The binder covers a largely hydrophobic surface of vacuolar protein-sorting-associated protein 25 from Monodopsidaceae, where helices and loops present aromatic rings and prolines within a polar rim. All structures and effects described here come from computation, and none from experiment.

The target sequence is: MVASPVPPEEALPEYHGFPPFFTLQPVLETRKMQLKLWRELVLKWHQAKGVQILKLNEWPHFANPAINRTLPLDGRREVVQSLVTSGHAEWKDDSRTTALVLWRSPQEVAASILTFIRDNGMAGNVYTVYELRAGDEITVGADFHGTEPTIFRRALEILERQGKAALFKGSSEEGDGIKFVADA

The starting design, a 63-residue minibinder, is: MSDLEEFIGSNPELPIAMRLLAGEDVEPTPAQRQFLADIADLPPEQKERFARFAERARRRRER

Modelled complex:
């Protein structure tokens, strides 16, 4: 069968069908290129799916069953560590089996929040963190809606450090209040 | 070029490995043996395509 295209939003790159991609390459220059391509694949896939958690033992694309290849766990950890080093991932556990994928930086999320607040005249009002992050009313449709809680919190803290927002302690992290400063 | 071609071209040992696949009488290095084993079960047309990528990379390095 001619390789029918995978749907565009889920298409895997051609190199994912190349068996040496799943063998940690011994040549340093080749290893650097291999890791670069793995980083790009991880980031693009997680961004396209809107997913920010990578479980190394569960993510299906560390394997390609059609060619009977699987990246071994030490390779998977090397890929994720490469993302961590570039600022695009963070380990969530000491055993290095789960990572937070930062296909969008906390700074980018902060900028998006601030733009949304300004465009919708929301400065000066108090909201809960939950209402902004994942509530079903005021931010439905915002590009930051549904952002992973840790990333979202860091974005709000960036705005607070910049003097553009103030956080108020509530009954829980998601119940904390936040107020954005009117145009500086 | 495509990311696959760049990946293949980033390995200076592959042009010789592909020549070995084509029947040249040369003793492969351990890395070349690993590569040849990795692609052993691929269809011939895919191997020929990868050989072309490796040869282009070799020519670029020689120029």
């Amino acid at each position: 069968m001619v390789a029918s295209p995978v749907p565009p939003e889920e298409a895997l790159p051609e190199y994912h069908g190349f068996p040496p991609f799943f063998t940690l390459q011994p040549v340093l220059e080749t290893r650097k290129m291999q890791l670069k391509l793995w980083r790009e694949l991880v980031l693009k896939w997680h961004q396209a799916k809107g997913v920010q958690i990578l479980k190394l033992n569960e993510w299906p694309h560390f394997a390609n069953p059609a060619i009977n290849r699987t990246l071994p766990l030490d390779g998977r950890r090397e890929v994720v560590q490469s993302l961590v080093t570039s600022g695009h991932a963070e380990w969530k556990d000491d055993s290095r089996t789960t990572a937070l994928v930062l296909w969008r930086s906390p700074q980018e999320v902060a900028a998006s929040i601030l733009t949304f607040i300004r465009d919708n005249g929301m400065a000066g009002n108090v909201y809960t963190v939950y209402e902004l992050r994942a509530g079903d009313e005021i931010t439905v449709g915002a590009d930051f809606h549904g952002t992973e809680p840790t990333i979202f919190r860091r974005a709000l803290e960036i705005l607070e450090r910049q003097g553009k927002a103030a956080l108020f302690k509530g009954s829980s992290e998601e119940g904390d209040g936040i107020k954005f400063v009117a145009d500086a | 070029m495509s990311d696959l071609e760049e990946f293949i071209g980033s390995n200076p040992e592959l042009p010789i490995a592909m020549r070995l696949l084509a029947g040249e009488d040369v003793e492969p290095t351990p890395a070349q043996r690993q590569f040849l084993a990795d692609i052993a079960d691929l269809p011939p047309e895919q191997k020929e395509r990868f050989a072309r990528f490796a040869e282009r990379a070799r020519r670029r390095r020689e120029r």

The binder's first helix lies against the target's Tyr15, Phe18, Thr30, Met33 and Leu37. Its third helix meets the target's Pro20, Thr23 and Arg69, and its fourth reaches Glu14 and Phe18. Each mutant is built on the running best, initially this design, and compared with it.

Changing the binder's isoleucine 16 to threonine is predicted to improve binding. Neither side chain at this second-helix position keeps a steady contact with the target, so the interface does not explain why the smaller, more polar residue helps. Thr16 is carried forward.

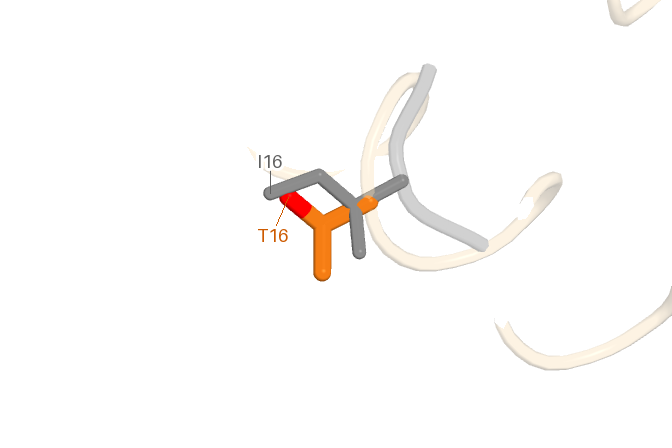
Isoleucine 16 to threonine, with the old side chain in gray and the new in orange; target residues, blue in close-ups, are too distant to appear here. In every panel, a dashed line is a polar contact in that particular model; some don't hold up in repeat predictions, and the text doesn't count them.

With isoleucine 39 changed to leucine, the modelled complex weakens greatly. Ile39, in the third helix, rests on the target's Pro20. Leucine touches Phe18 as well, and the binder's Asp38 gains contact with the target's Pro19. The added contacts bring no net benefit, perhaps because moving the side-chain branch disturbs a close fit.

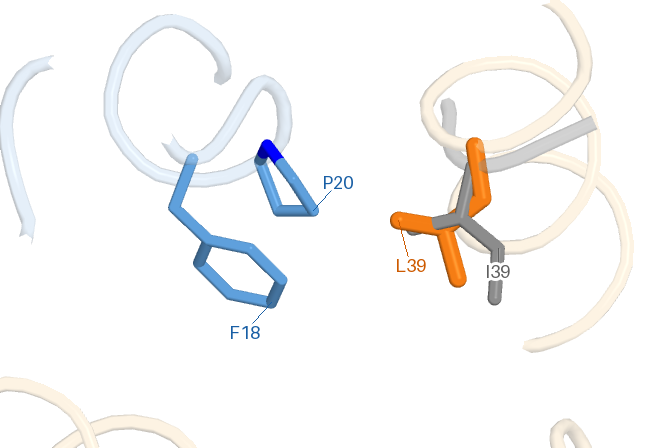
Isoleucine 39 to leucine, beside the target's Phe18 and Pro20.

Predicted affinity for the phenylalanine 53 to leucine mutant falls sharply. Neither residue at this fourth-helix position has a lasting target contact, and the binder's Asp41 even gains a salt bridge to the target's Arg69. The contacts leave the loss unexplained, although the ring may support the binder's own fold.

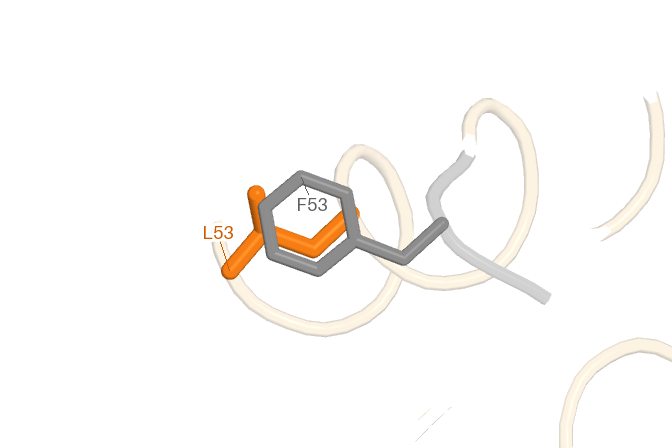
Phenylalanine 53 to leucine, with no target residue near enough to draw.

Changing phenylalanine 7 to tyrosine destabilizes the predicted complex. Phe7, in the first helix, sits among the target's Phe18, Pro20, Phe21, Gln25, Thr30, Met33, Gln34 and Leu37. Tyrosine exchanges packing against Pro20 for a hydrogen bond to its backbone and loses Gln25, while the salt bridge from the binder's Asp38 to the target's Arg69 disappears. The new bond probably fails to repay the cost of fitting a hydroxyl into this pocket.

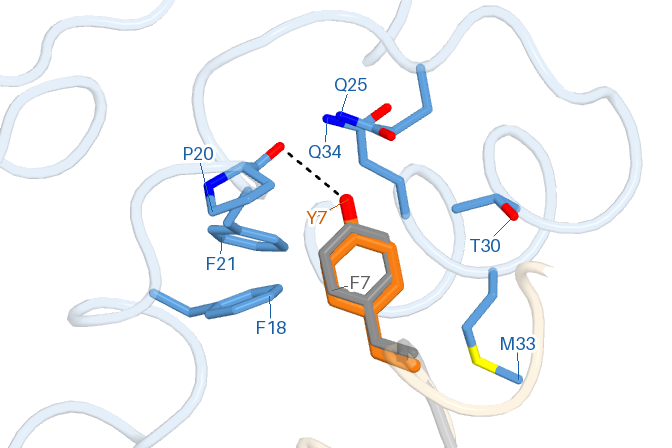
Phenylalanine 7 to tyrosine, among target residues including Phe18, Pro20 and Gln25.

Changing leucine 4 to methionine is expected to weaken binding severely. Both side chains reach from the first helix to the target's Glu14, Tyr15 and Phe18, but the mutant lacks the binder's Asp38 salt bridge. Branched leucine may fit these aromatic rings more firmly than flexible methionine does.

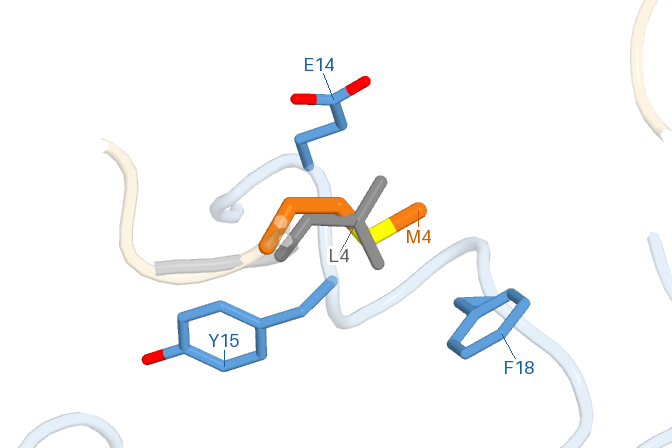
Leucine 4 to methionine, with the target's Glu14, Tyr15 and Phe18.

Changing phenylalanine 50 to tryptophan greatly weakens computed binding. Phe50, in the fourth helix, lies against the target's Phe18, and tryptophan adds Gly17. The binder's Ile39 gains the target's Pro19 and its Asp41 pairs with Arg69, but its Asp38 and Arg49 lose their salt bridges to Arg69 and Glu14, and its Ser10 leaves Met33. Such scattered differences suggest that the larger ring shifts how the binder sits.

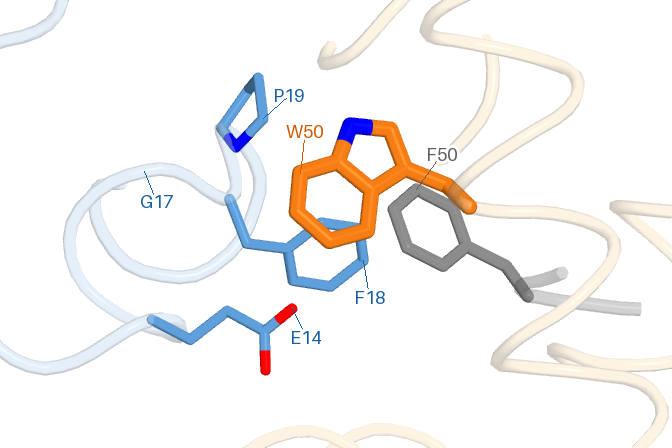
Phenylalanine 50 to tryptophan, near the target's Glu14, Gly17, Phe18 and Pro19.

Following the change of phenylalanine 7 to tryptophan, the complex shows impaired predicted binding. Tryptophan keeps the partners of Phe7 and adds a hydrogen bond to the backbone of the target's Thr30. However, the binder's Ser10 loses contact with Met33, and its Asn11 loses a backbone hydrogen bond to Thr30. The pocket seems to admit the extra bulk at the expense of neighboring contacts.

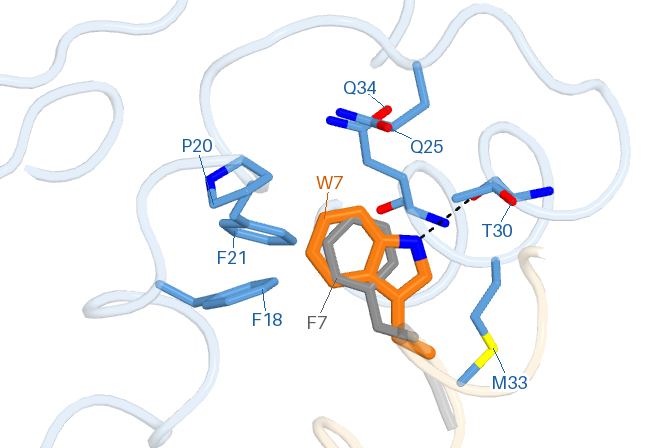
Phenylalanine 7 to tryptophan, among target residues including Phe21, Thr30 and Met33.

When leucine 42 becomes phenylalanine, the modelled complex weakens. Leu42 lies in the loop after the third helix and covers the target's Pro19. Phenylalanine retains that contact and extends to the target's Ile67, so no lost contact accounts for the result; a rigid ring may simply suit this edge less well.

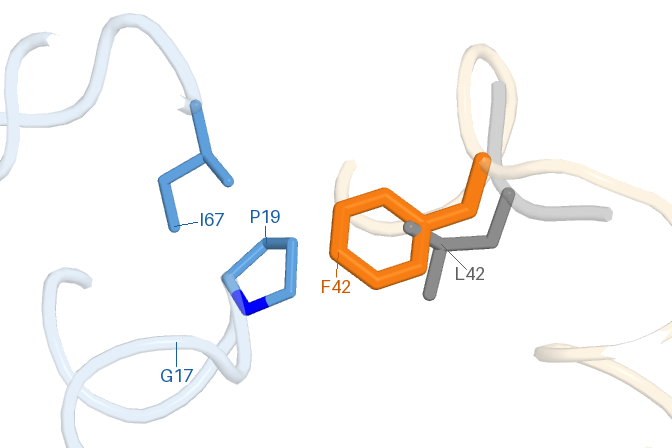
Leucine 42 to phenylalanine, with the target's Gly17, Pro19 and Ile67.

Predicted affinity for the phenylalanine 7 to methionine mutant drops steeply. Methionine stays in the pocket but no longer reaches the target's Pro20 or Gln25. The binder's Asn11 gains the target's Val27, while its Ser10 loses Met33 and its Asp38 loses the salt bridge. Since tyrosine and tryptophan cost less, the pocket appears to prefer an aromatic ring, particularly phenylalanine's.

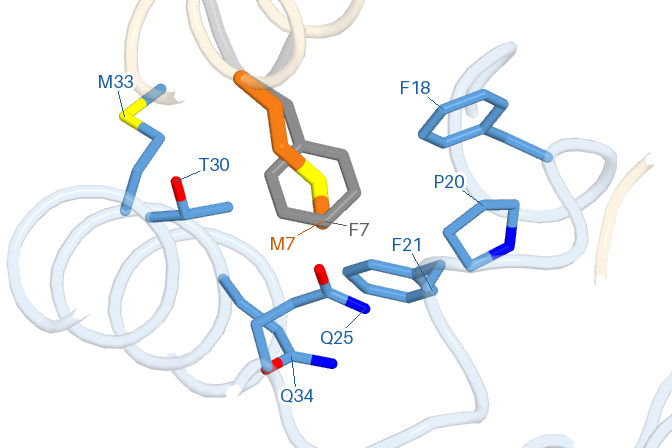
Phenylalanine 7 to methionine, among target residues including Pro20, Phe21 and Gln25.

Changing leucine 42 to isoleucine leaves the predicted stability of the complex about the same. Isoleucine still covers the target's Pro19, suggesting that either branched aliphatic residue serves. The binder's Asp38 salt bridge is lost here too, so its absence alone is unlikely to explain the earlier setbacks. The running best keeps Leu42.

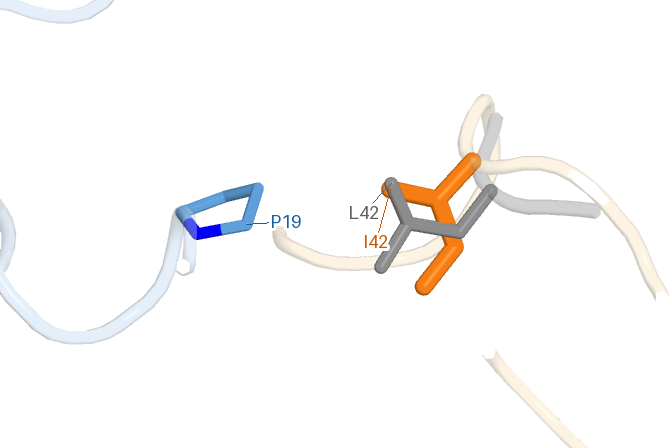
Leucine 42 to isoleucine, next to the target's Pro19.

Changing phenylalanine 35 to arginine is expected to weaken binding greatly. Phe35, in the third helix, lies against the target's Phe18 and Pro20. The mutant cannot be placed reliably, so its contacts are unknown, but a charged group is plausibly a poor substitute for a ring on this nonpolar patch.

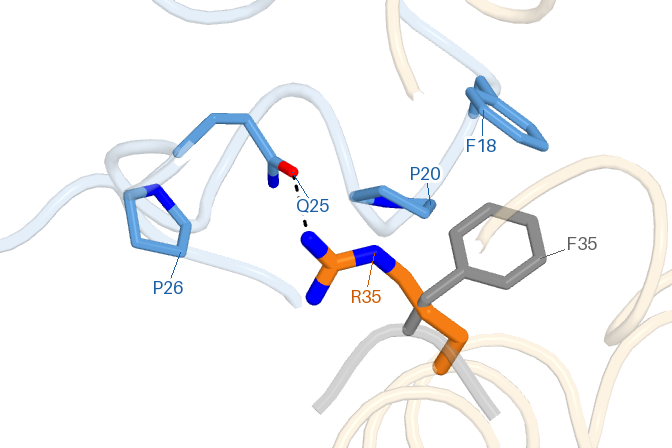
Phenylalanine 35 to arginine, with the target's Phe18, Pro20, Gln25 and Pro26.

Changing phenylalanine 50 to tyrosine leaves computed binding essentially unchanged. Both rings meet the target's Phe18. This position apparently has room for a hydroxyl, though not for tryptophan's fused rings. Phe50 stays in the running best.

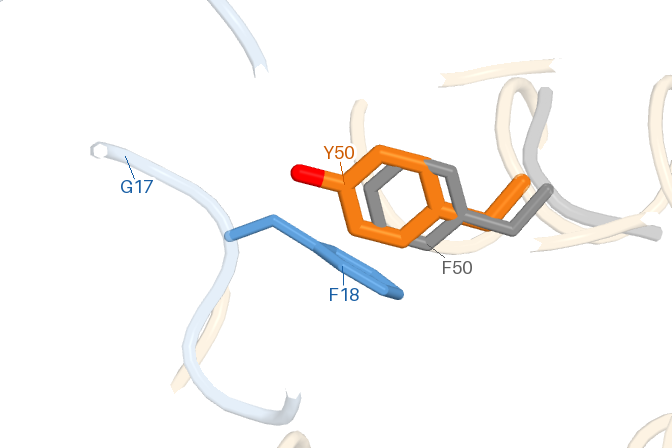
Phenylalanine 50 to tyrosine, beside the target's Gly17 and Phe18.

Following the change of leucine 20 to isoleucine, the complex shows improved predicted binding. Neither residue at this second-helix position touches the target consistently, and the only interface difference is that the binder's Glu6 leaves the target's Met33. This offers no clear explanation, though packing within the binder may contribute. Ile20 joins Thr16 in the running best.

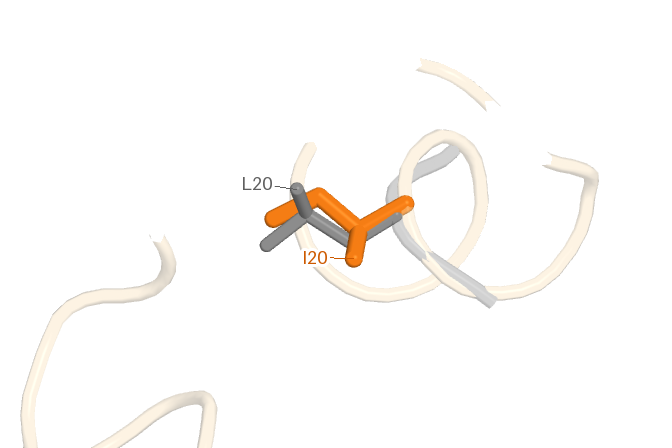
Leucine 20 to isoleucine, with no target residue close enough to show.

With asparagine 11 changed to isoleucine, the modelled complex becomes much weaker. Asn11, in the loop after the first helix, rests against the target's Thr30, which isoleucine only grazes. The binder's Glu6, Pro12 and Asp38 gain contacts with the target's Met33, Val27 and Pro19, respectively. A side chain branched close to the backbone may distort a turn that asparagine accommodates.

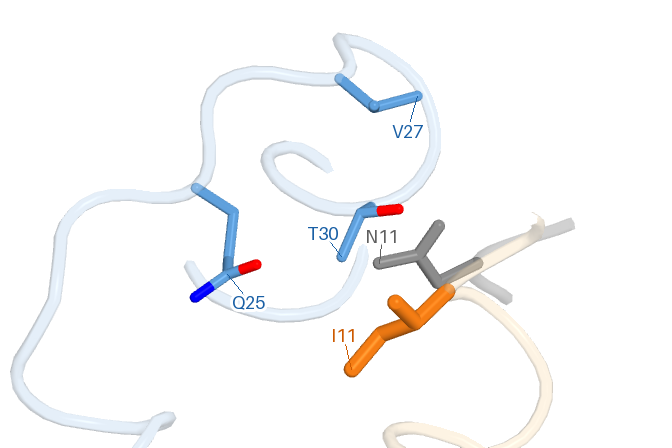
Asparagine 11 to isoleucine, near the target's Gln25, Val27 and Thr30.

Predicted affinity for the glutamate 13 to tyrosine mutant goes down sharply. Glu13, early in the second helix, only brushes the target's Val27. Tyrosine settles against it, as does the binder's Pro12, and Glu6 regains the target's Met33. These gains do not explain the loss, which could reflect removal of a negative charge that stabilizes the start of the helix.

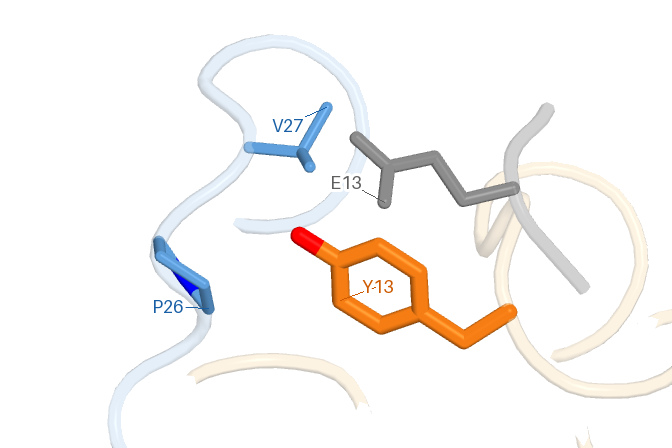
Glutamate 13 to tyrosine, with the target's Pro26 and Val27.

Changing asparagine 11 to tryptophan strongly destabilizes the predicted complex. Tryptophan keeps the target's Thr30 and reaches Pro20 and Gln25, and the binder's Glu6 and Pro12 again pick up Met33 and Val27. The binder's Phe7, however, loses Pro20, suggesting that the two rings compete for space. Both hydrophobic replacements may also disrupt the loop's shape.

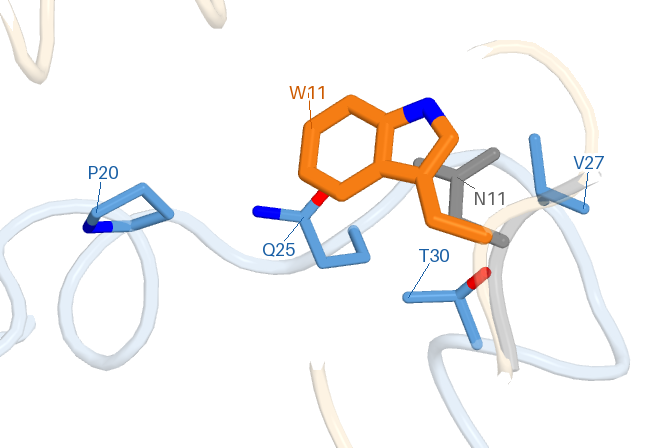
Asparagine 11 to tryptophan, beside the target's Pro20, Gln25, Val27 and Thr30.

Changing leucine 14 to asparagine is expected to weaken binding substantially. Neither residue at this second-helix position holds a target contact, and the binder's Glu6 merely returns to the target's Met33. The interface gives no evident cause; a polar residue with low helix propensity may loosen the binder itself.

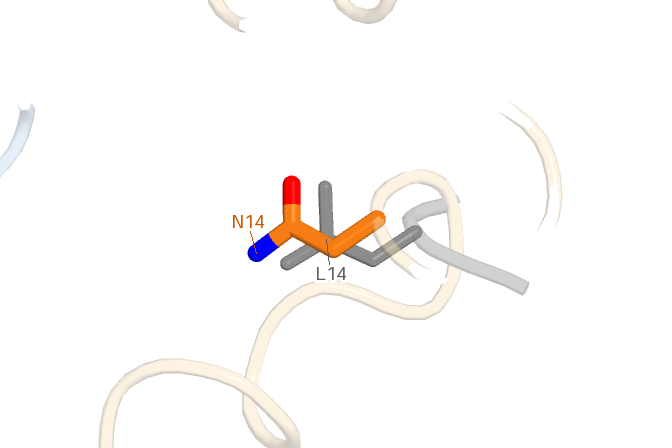
Leucine 14 to asparagine, with no target residue within drawing range.

The best design overall carries isoleucine 16 to threonine and leucine 20 to isoleucine. Its predicted binding is far better than that of the starting design, and its interface is modelled with confidence.

Its sequence is: MSDLEEFIGSNPELPTAMRILAGEDVEPTPAQRQFLADIADLPPEQKERFARFAERARRRRER

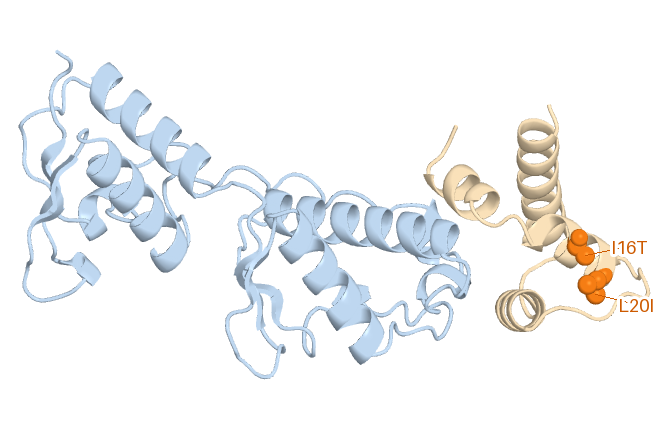
The final complex, with the target in pale blue, the binder in pale orange, and the binder's Thr16 and Ile20 as orange spheres.

The predictions favor a binder that covers the target's Phe18 and Pro20 with closely fitting hydrophobic side chains. On the binder, this means phenylalanine at 7 and 35, leucine at 4, isoleucine at 39, leucine or isoleucine at 42, and phenylalanine or tyrosine at 50, with a small polar asparagine at 11. Around them, the binder's Ser10 hydrogen-bonds to the target's Thr30, Asp38 engages Thr23 and Arg69, and Arg49 pairs with Glu14, although these binder positions are not tested directly.

The predictions disfavor larger rings at binder positions 7 and 50, methionine at 4 or 7, arginine at 35, and aromatic replacements at 11, 13 or 42, even when these add contacts. Away from the interface, they favor keeping the binder's Leu14 and Phe53 and adopting Thr16 and Ile20, possibly because those residues help to position the side chains that meet the target.